Biochemist: The target is a coiled coil domain-containing protein from Desulfovibrio: MSDDKEKFGVHLEEQLKDWQHKLDESKSQAEKKGPDFLARYNAETEKLADLYEDVRYRLKLLRMSGGDAWSEMRVGIEKAFSELKKSVTTALEKF

The starting binder is a nanobody, numbered sequentially along its chain: EVQLVESGGGLVQAGGSLRLSCVASGITFSNRFMAWYRQPPGNERDWVATIIKEELIYADSVKGRFTVSRDNAKNTLYLQMNSLEPEDTATYYCWDIKYDIWGQGTLVTVSS

The two are predicted to dock like this:
Amino acid sequence: MSDDKEKFGVHLEEQLKDWQHKLDESKSQAEKKGPDFLARYNAETEKLADLYEDVRYRLKLLRMSGGDAWSEMRVGIEKAFSELKKSVTTALEKF
Amino acid sequence: EVQLVESGGGLVQAGGSLRLSCVASGITFSNRFMAWYRQPPGNERDWVATIIKEELIYADSVKGRFTVSRDNAKNTLYLQMNSLEPEDTATYYCWDIKYDIWGQGTLVTVSS
Repeated sequence: MSDDKEKFGVHLEEQLKDWQHKLDESKSQAEKKGPDFLARYNAETEKLADLYEDVRYRLKLLRMSGGDAWSEMRVGIEKAFSELKKSVTTALEKF
Repeated sequence: EVQLVESGGGLVQAGGSLRLSCVASGITFSNRFMAWYRQPPGNERDWVATIIKEELIYADSVKGRFTVSRDNAKNTLYLQMNSLEPEDTATYYCWDIKYDIWGQGTLVTVSS
């Protein structure tokens, strides 16, 4: 239980860091292309902060909880992560 | 200074009900990430229920008996506990997940 929970949490946190790095690079490129391009980038990525918070706080909840919480929370974490993944992928493809 | 204060605990007979309150000062609950935990005597703190954005999630042991709600105007998180059992005896804590702040707890004792 705790080993599976730890590996799941670590994997997702590493993916979040990787996506954040890619988004930072994408924003830097958008800045270089000018204020109109950057404005479109910011509009497309506006919801990402909320989606990141959702995943991060669910992972924090999981870390603070025992085995009962793992079974109840895993589906919600996976759903939140999938939603974030779609939004990040879309943003990175456009920019 | 951010503080959370739980209240509403007490002694109740099995089958009874209690409503716990968690009042925040120094923040608003607009960040939508709050949880209830409980610590039975001599045991570790166990997760009870969570509100995350619009979602309410409950531990299996309390599903159908406990309900979480929030009154943003009063900056208060509630835990309605129905059909209480002796196994529900614990100190109940609220937790602000974003700020990582716990209340002092409120004791619930359920007698058989």

Structural biologist: Every structure and binding outcome here is a computer prediction, not a measurement.

Biochemist: What does Phe33Ile/Ala35Phe/Ile57Asp/Ile97Asp do to the binder?

Structural biologist: It is predicted to bind far more weakly. Originally, Phe33 lies against the target's Asp54 and Tyr57, and Ile97 against its Tyr57, Lys60 and Leu61. The variant has no reliable pose, but a carboxylate may be costly on that largely nonpolar patch.

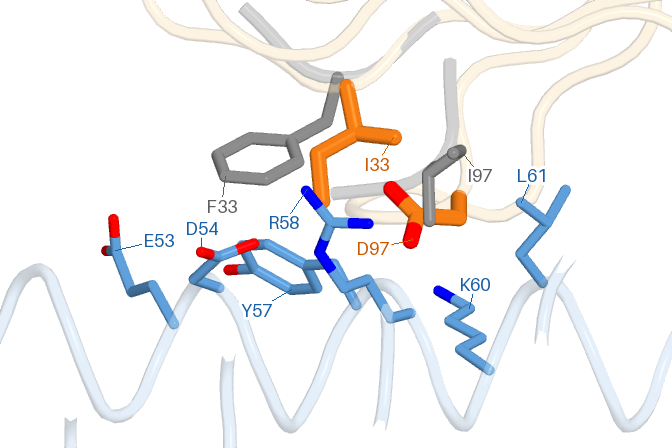
Phe33Ile and Ile97Asp overlaid on the earlier pose near target Tyr57 and Leu61, with old side chains gray, new ones orange and target residues blue. In every panel, a dashed line is a polar contact in that particular model; the text counts only contacts that most of the models share.

Biochemist: How about Phe29Glu/Arg32Lys/Phe33Tyr/Ile57Leu?

Structural biologist: That is predicted to be neutral, so the starting design remains the current lead. Tyr33 keeps the ring's packing and adds a hydrogen bond to target Asp54, while Leu57 only grazes target Glu72, where isoleucine packs. Binder positions 29 and 32 make no lasting contact either way.

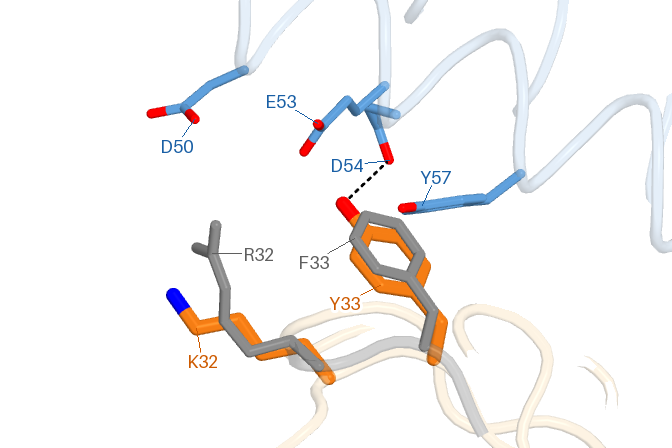
Phe33Tyr and Arg32Lys, with target Asp54 and Tyr57.

Biochemist: And Ile97Pro/Asp100Arg, in CDR3?

Structural biologist: Computed binding goes down sharply, leaving no trustworthy pose. Ile97 makes a backbone hydrogen bond to target Lys60, which binder Asp100 also touches. Proline may distort that backbone, and arginine would bring like charges together.

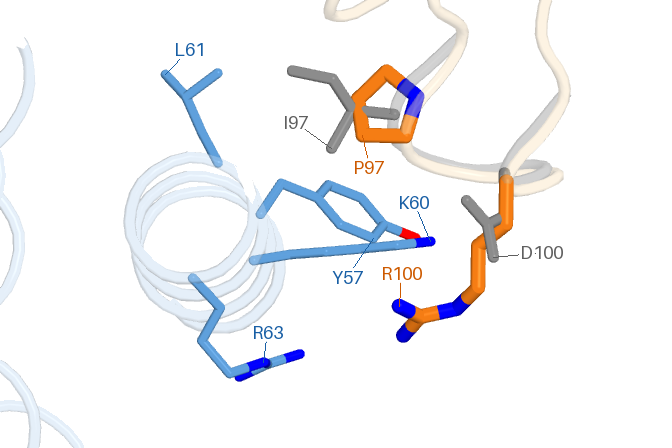
Ile97Pro and Asp100Arg overlaid on the earlier pose, with target Lys60 and Arg63.

Biochemist: What happens with Phe33Leu/Ala35Asp/Ile57Val/Ala59Leu?

Structural biologist: The modelled interface deteriorates greatly, and the new contacts are uncertain. Binder Ala35 sits at the edge of target Leu61, so aspartate could bury a charge there. Losing the binder's Phe33 ring may also hurt.

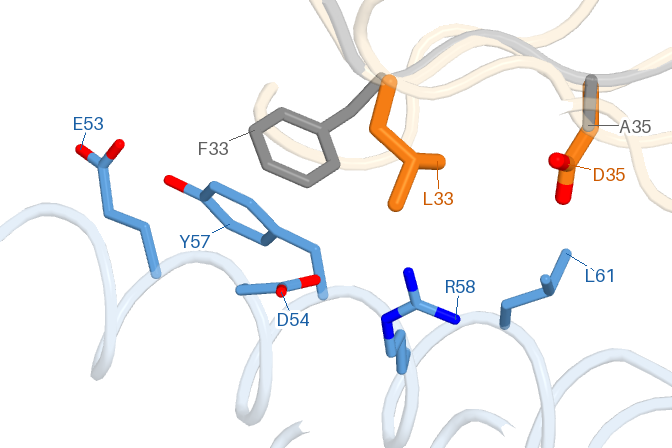
Phe33Leu and Ala35Asp overlaid on the earlier pose, with target Tyr57 and Leu61.

Biochemist: What about Ile57Leu/Ile97Ala?

Structural biologist: This variant is predicted to bind more tightly and becomes the current lead. In CDR2, Leu57 reaches target Met73 as well as Glu72. Ala97 gives up packing against target Tyr57 and Lys60 but retains the backbone hydrogen bond and the Leu61 contact. Elsewhere, binder Phe33 gains target Leu61, and binder Trp47 trades target Met73 for Asp68. A smaller residue at 97 may let the helical surface settle differently, though neither swap is tested alone.

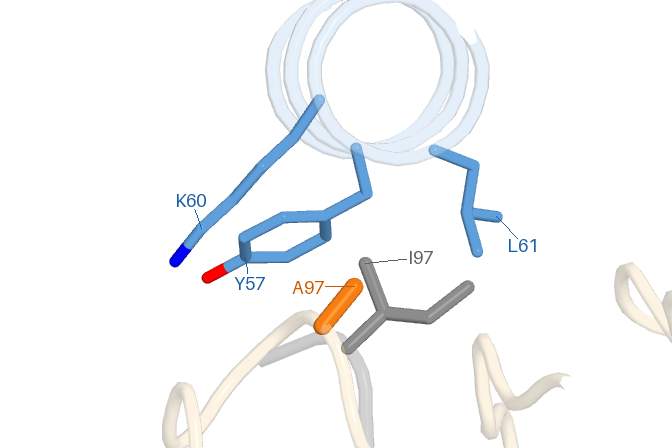
Ile97Ala, with target Tyr57, Lys60 and Leu61.

Biochemist: On that background, what does Phe33Asn/Ile52Val/Glu55Pro/Asp100Leu do?

Structural biologist: It is predicted to bind much worse and cannot be placed with confidence. It removes the binder's Glu55 salt bridge to target Arg58, its ring against target Tyr57 and its acid beside target Lys60. Any of these could matter.

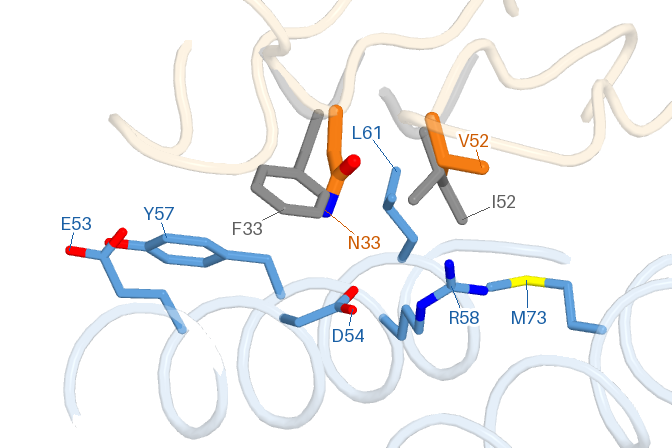
Phe33Asn and Ile52Val overlaid on the earlier pose, with target Tyr57 and Arg58.

Biochemist: And Phe33Pro/Thr50Ile/Trp95Pro/Ala97Arg?

Structural biologist: The set is predicted to be strongly deleterious. All four original residues touch target Leu61, with Trp95 also covering target Lys60 and Met64. No dependable pose emerges, but replacing two aromatics with prolines probably strips away packing and strains the backbone.

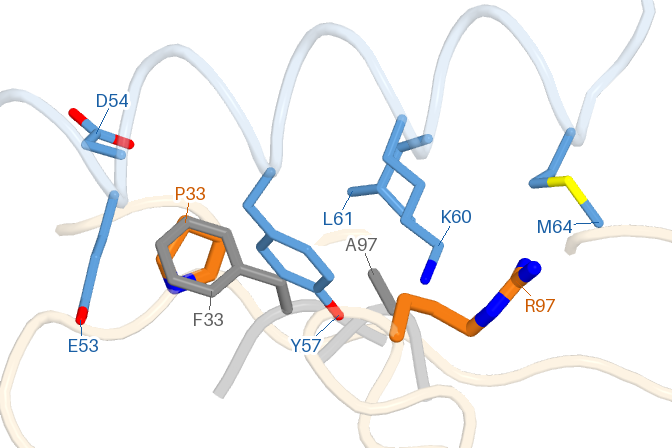
Ala97Arg and Phe33Pro, with target Tyr57, Lys60 and Leu61.

Biochemist: How does Met34Ile/Glu55Trp fare?

Structural biologist: Computed binding goes down steeply. Trp55 rests against target Arg58 and Gly76 but cannot replace the salt bridge, and Ile34 loses methionine's faint contact with target Leu61. The binder shifts, and its Tyr37 loses a hydrogen bond to target Ser65. I suspect the missing charge pair, although the swaps come together.

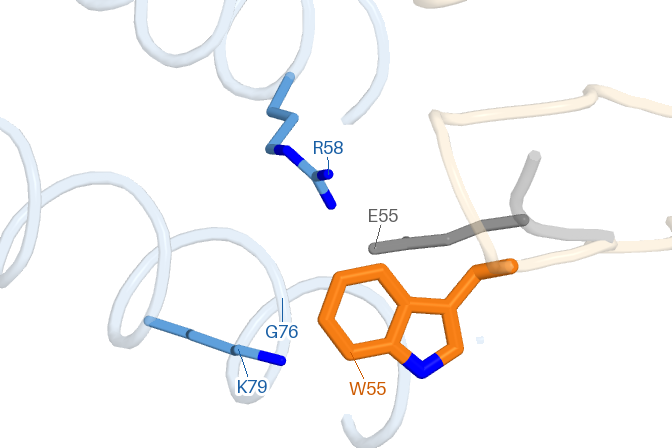
Glu55Trp, with target Arg58 and Gly76.

Biochemist: What comes of Phe29Arg/Asn31Ser/Arg32Asp/Ile52Val?

Structural biologist: The modelled interface improves, and all four swaps carry into the current lead. The contacts do not explain why. The three CDR1 positions have no persistent target contact before or after, and Val52 keeps target Arg58 while losing isoleucine's contact with Leu61.

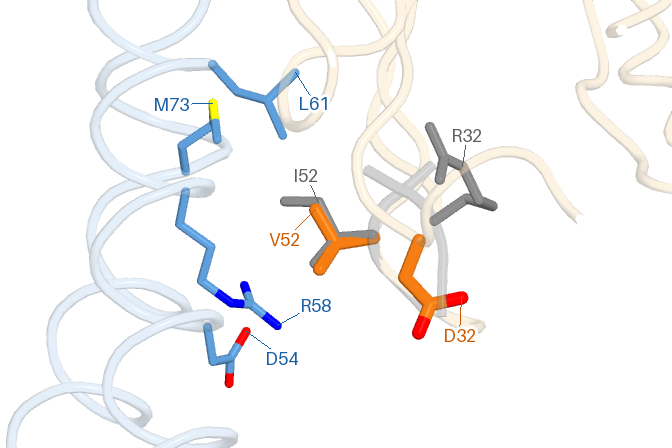
Ile52Val and Arg32Asp, with target Asp54, Arg58 and Leu61.

Biochemist: From there, what about Val52Phe/Glu55Arg/Leu57Phe/Lys98His?

Structural biologist: It is predicted to bind far more weakly, with no credible pose. In the current lead, Glu55 pairs with target Arg58 and Lys98 with target Glu53. Arginine reverses the first charge and histidine largely removes the second, while two phenylalanines may crowd CDR2.

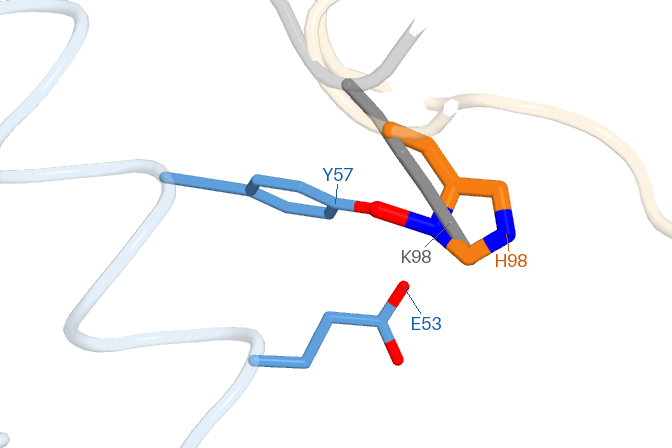
Lys98His, with target Glu53 and Tyr57.

Biochemist: And Phe33Ile/Leu57Phe/Trp95His/Lys98Thr?

Structural biologist: Predicted binding is much worse. The variant's placement is unresolved, but shrinking binder Phe33 and Trp95 plausibly uncovers target Leu61, and threonine cannot form lysine's salt bridge to target Glu53.

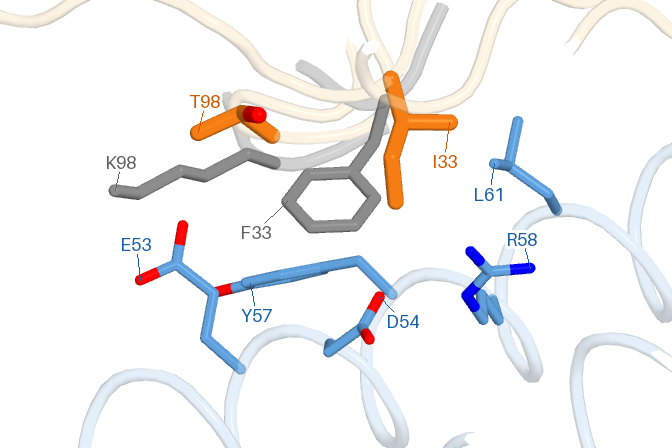
Phe33Ile and Lys98Thr overlaid on the earlier pose, with target Glu53, Tyr57 and Leu61.

Biochemist: What does Phe33Tyr/Val52Ile/Leu57Gln/Ala97Ile give?

Structural biologist: Computed binding goes down. Tyr33 adds a hydrogen bond to target Asp54 but loses Glu53 and Leu61, and Gln57 exchanges packing for a hydrogen bond to the target's Glu72 backbone. Ile97 regains target Tyr57, yet binder Tyr37 and Trp47 stop packing against target Ser65. The added contacts apparently fail to offset those lost.

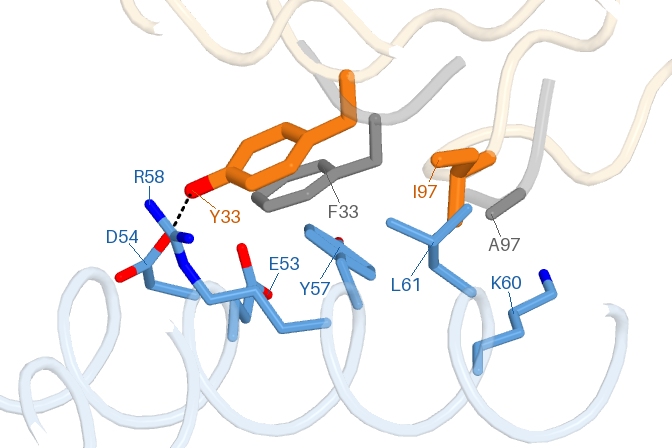
Phe33Tyr and Ala97Ile, with target Asp54, Tyr57 and Lys60.

Biochemist: How about Val52Ile/Tyr58Phe?

Structural biologist: Predicted binding is essentially unchanged, and the current lead stays. Ile52 touches target Leu61 in addition to Arg58, while either ring at binder position 58 only brushes target Glu72. This suggests that valine at 52 is not essential to the earlier gain.

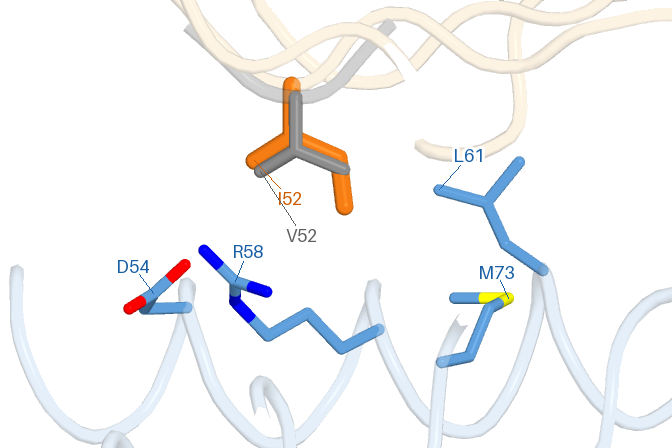
Val52Ile, with target Arg58 and Leu61.

Biochemist: What happens with Phe33Leu/Tyr58His/Ala97Leu/Lys98His?

Structural biologist: The modelled interface deteriorates severely, with no clear pose to inspect. Binder Phe33 and Lys98 both lie against target Glu53 and Tyr57, so replacing them together may loosen that end of the site.

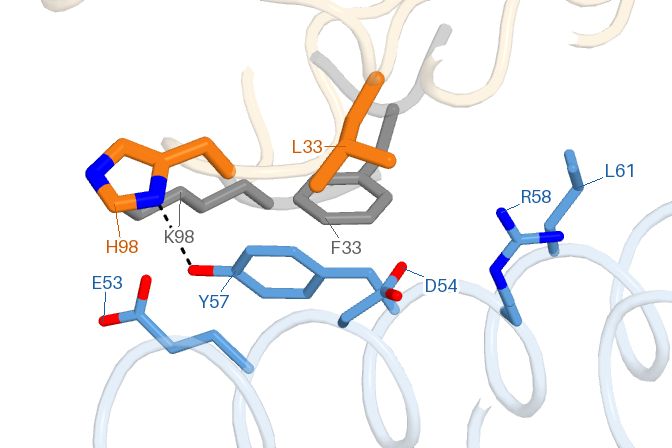
Phe33Leu and Lys98His, with target Glu53 and Tyr57.

Biochemist: And Phe33Tyr/Met34Tyr/Thr50Leu/Val52Ser?

Structural biologist: These swaps are predicted to be highly deleterious, and the new contacts cannot be trusted. Tyr33 is tolerated in an earlier variant, so suspicion falls on the others. Larger residues at binder positions 34 and 50 may disturb the fit around target Leu61, and serine offers less packing than valine against target Arg58.

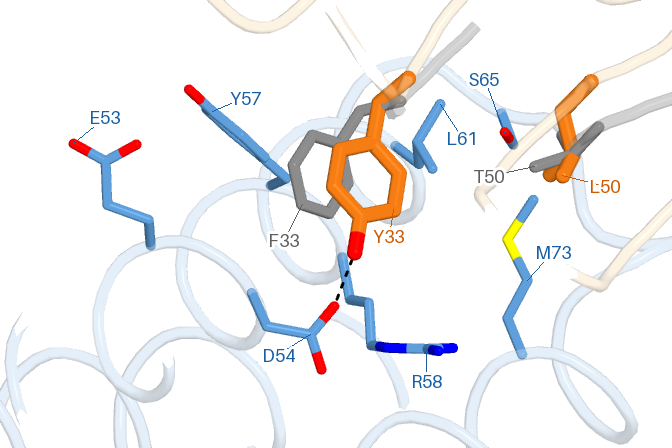
Phe33Tyr and Thr50Leu, with target Tyr57, Arg58 and Leu61.

Biochemist: What about Glu55Arg/Trp95Phe?

Structural biologist: The pair is predicted to bind far worse. Arg55 loses the salt bridge to target Arg58 and finds no stable partner. Phe95 still meets target Lys60, Leu61 and Met64, but binder Phe33 and Thr50 come off Leu61, and binder Lys98 loses its salt bridge. Charge repulsion, the smaller ring or both could be responsible.

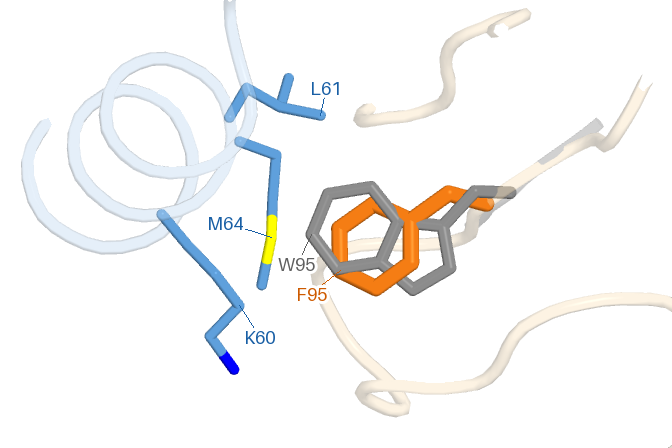
Trp95Phe, with target Lys60, Leu61 and Met64.

Biochemist: How does Arg29Tyr/Phe33Tyr/Val52Ile/Ala97Ile compare?

Structural biologist: It is predicted to bind more weakly. Tyr33 again gains the hydrogen bond to target Asp54 while losing Glu53 and Leu61, and Ile97 adds packing against target Tyr57 and Lys60. Contacts at binder positions 29 and 52 are unchanged, but Lys98 loses its salt bridge and Tyr37 its packing against target Ser65. Bulk at 97 may cost contacts elsewhere, though it is not isolated here.

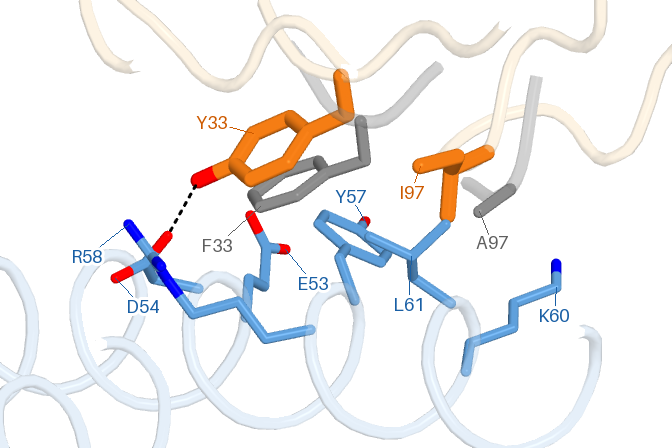
Phe33Tyr and Ala97Ile, with target Glu53, Asp54 and Tyr57.

Biochemist: And Val52Asp/Ala97Gln?

Structural biologist: Computed binding drops a long way, without a convincing pose. Val52 packs against target Arg58, and an acid there might seem complementary, but it could pay heavily for shedding water. Glutamine may also be too large or polar for alanine's place beside target Leu61.

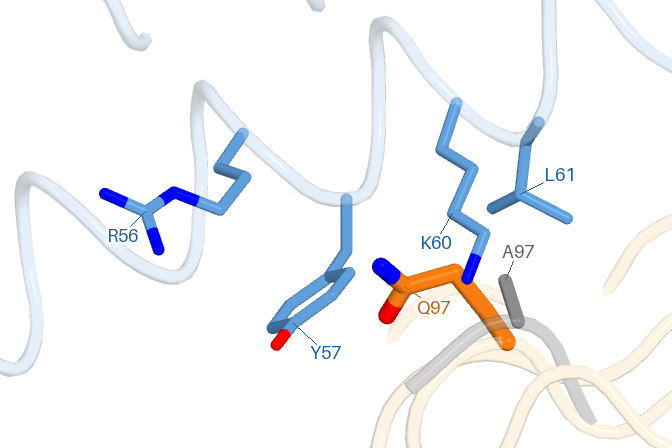
Ala97Gln overlaid on the earlier pose, with target Tyr57, Lys60 and Leu61.

Biochemist: What does Phe33Tyr/Tyr58Asn do?

Structural biologist: It is predicted to be neutral, so the current lead stands. Tyr33 gains the hydrogen bond to target Asp54 and keeps Tyr57 and Leu61, though not Glu53. Binder Asn58, like the tyrosine it replaces, hardly reaches target Glu72.

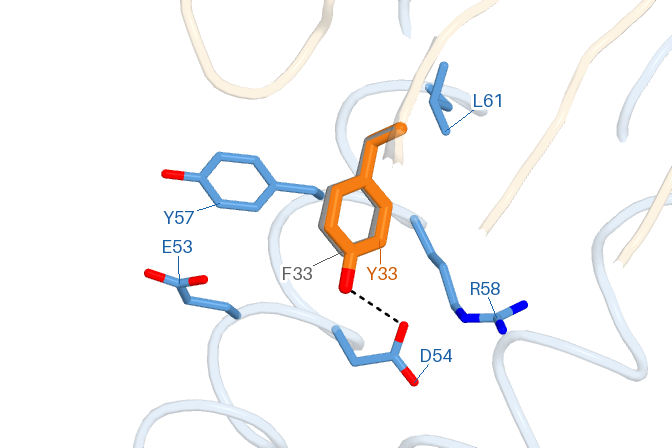
Phe33Tyr, with target Asp54, Tyr57 and Leu61.

Biochemist: Which design is best overall?

Structural biologist: The one carrying Phe29Arg/Asn31Ser/Arg32Asp/Ile52Val/Ile57Leu/Ile97Ala. It is predicted to bind far better than the start, with moderate confidence in the modelled interface: EVQLVESGGGLVQAGGSLRLSCVASGITRSSDFMAWYRQPPGNERDWVATIVKEELLYADSVKGRFTVSRDNAKNTLYLQMNSLEPEDTATYYCWDAKYDIWGQGTLVTVSS

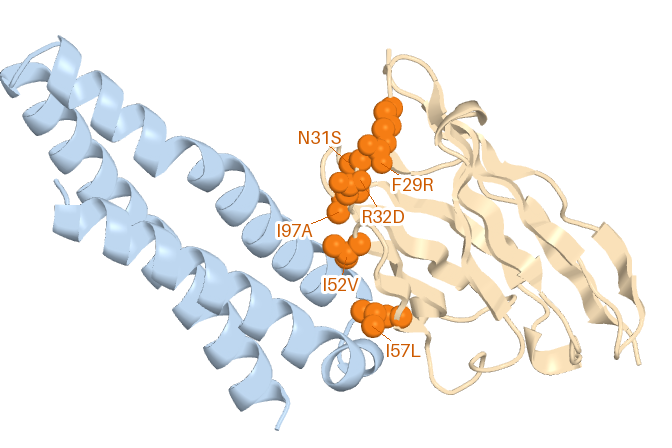
The final complex, with the target pale blue, the binder pale orange and side chains that differ from the start as orange spheres.

Biochemist: So what does this target want from a binder?

Structural biologist: The predictions favor nonpolar cover over the target's Tyr57, Leu61 and Met64. The binder supplies it with phenylalanine or tyrosine at 33, tryptophan at 95 and a small alanine at 97 that keeps its backbone hydrogen bond. Valine or isoleucine at 52 suits target Arg58, and leucine at 57 suits target Glu72 and Met73. Framework Tyr37, Trp47 and Trp102 extend the interface from target Met64 to Glu72.

Around that core, they favor complementary charges: binder Glu55, Lys63, Lys98 and Asp100 pair with target Arg58, Glu72, Glu53 and Lys60, respectively. They disfavor variants that lose the ring at 33, replace Glu55, Trp95 or Lys98, introduce interface prolines, or put charge or much extra bulk beside target Leu61. Since every variant combines swaps, each single-position preference remains an inference.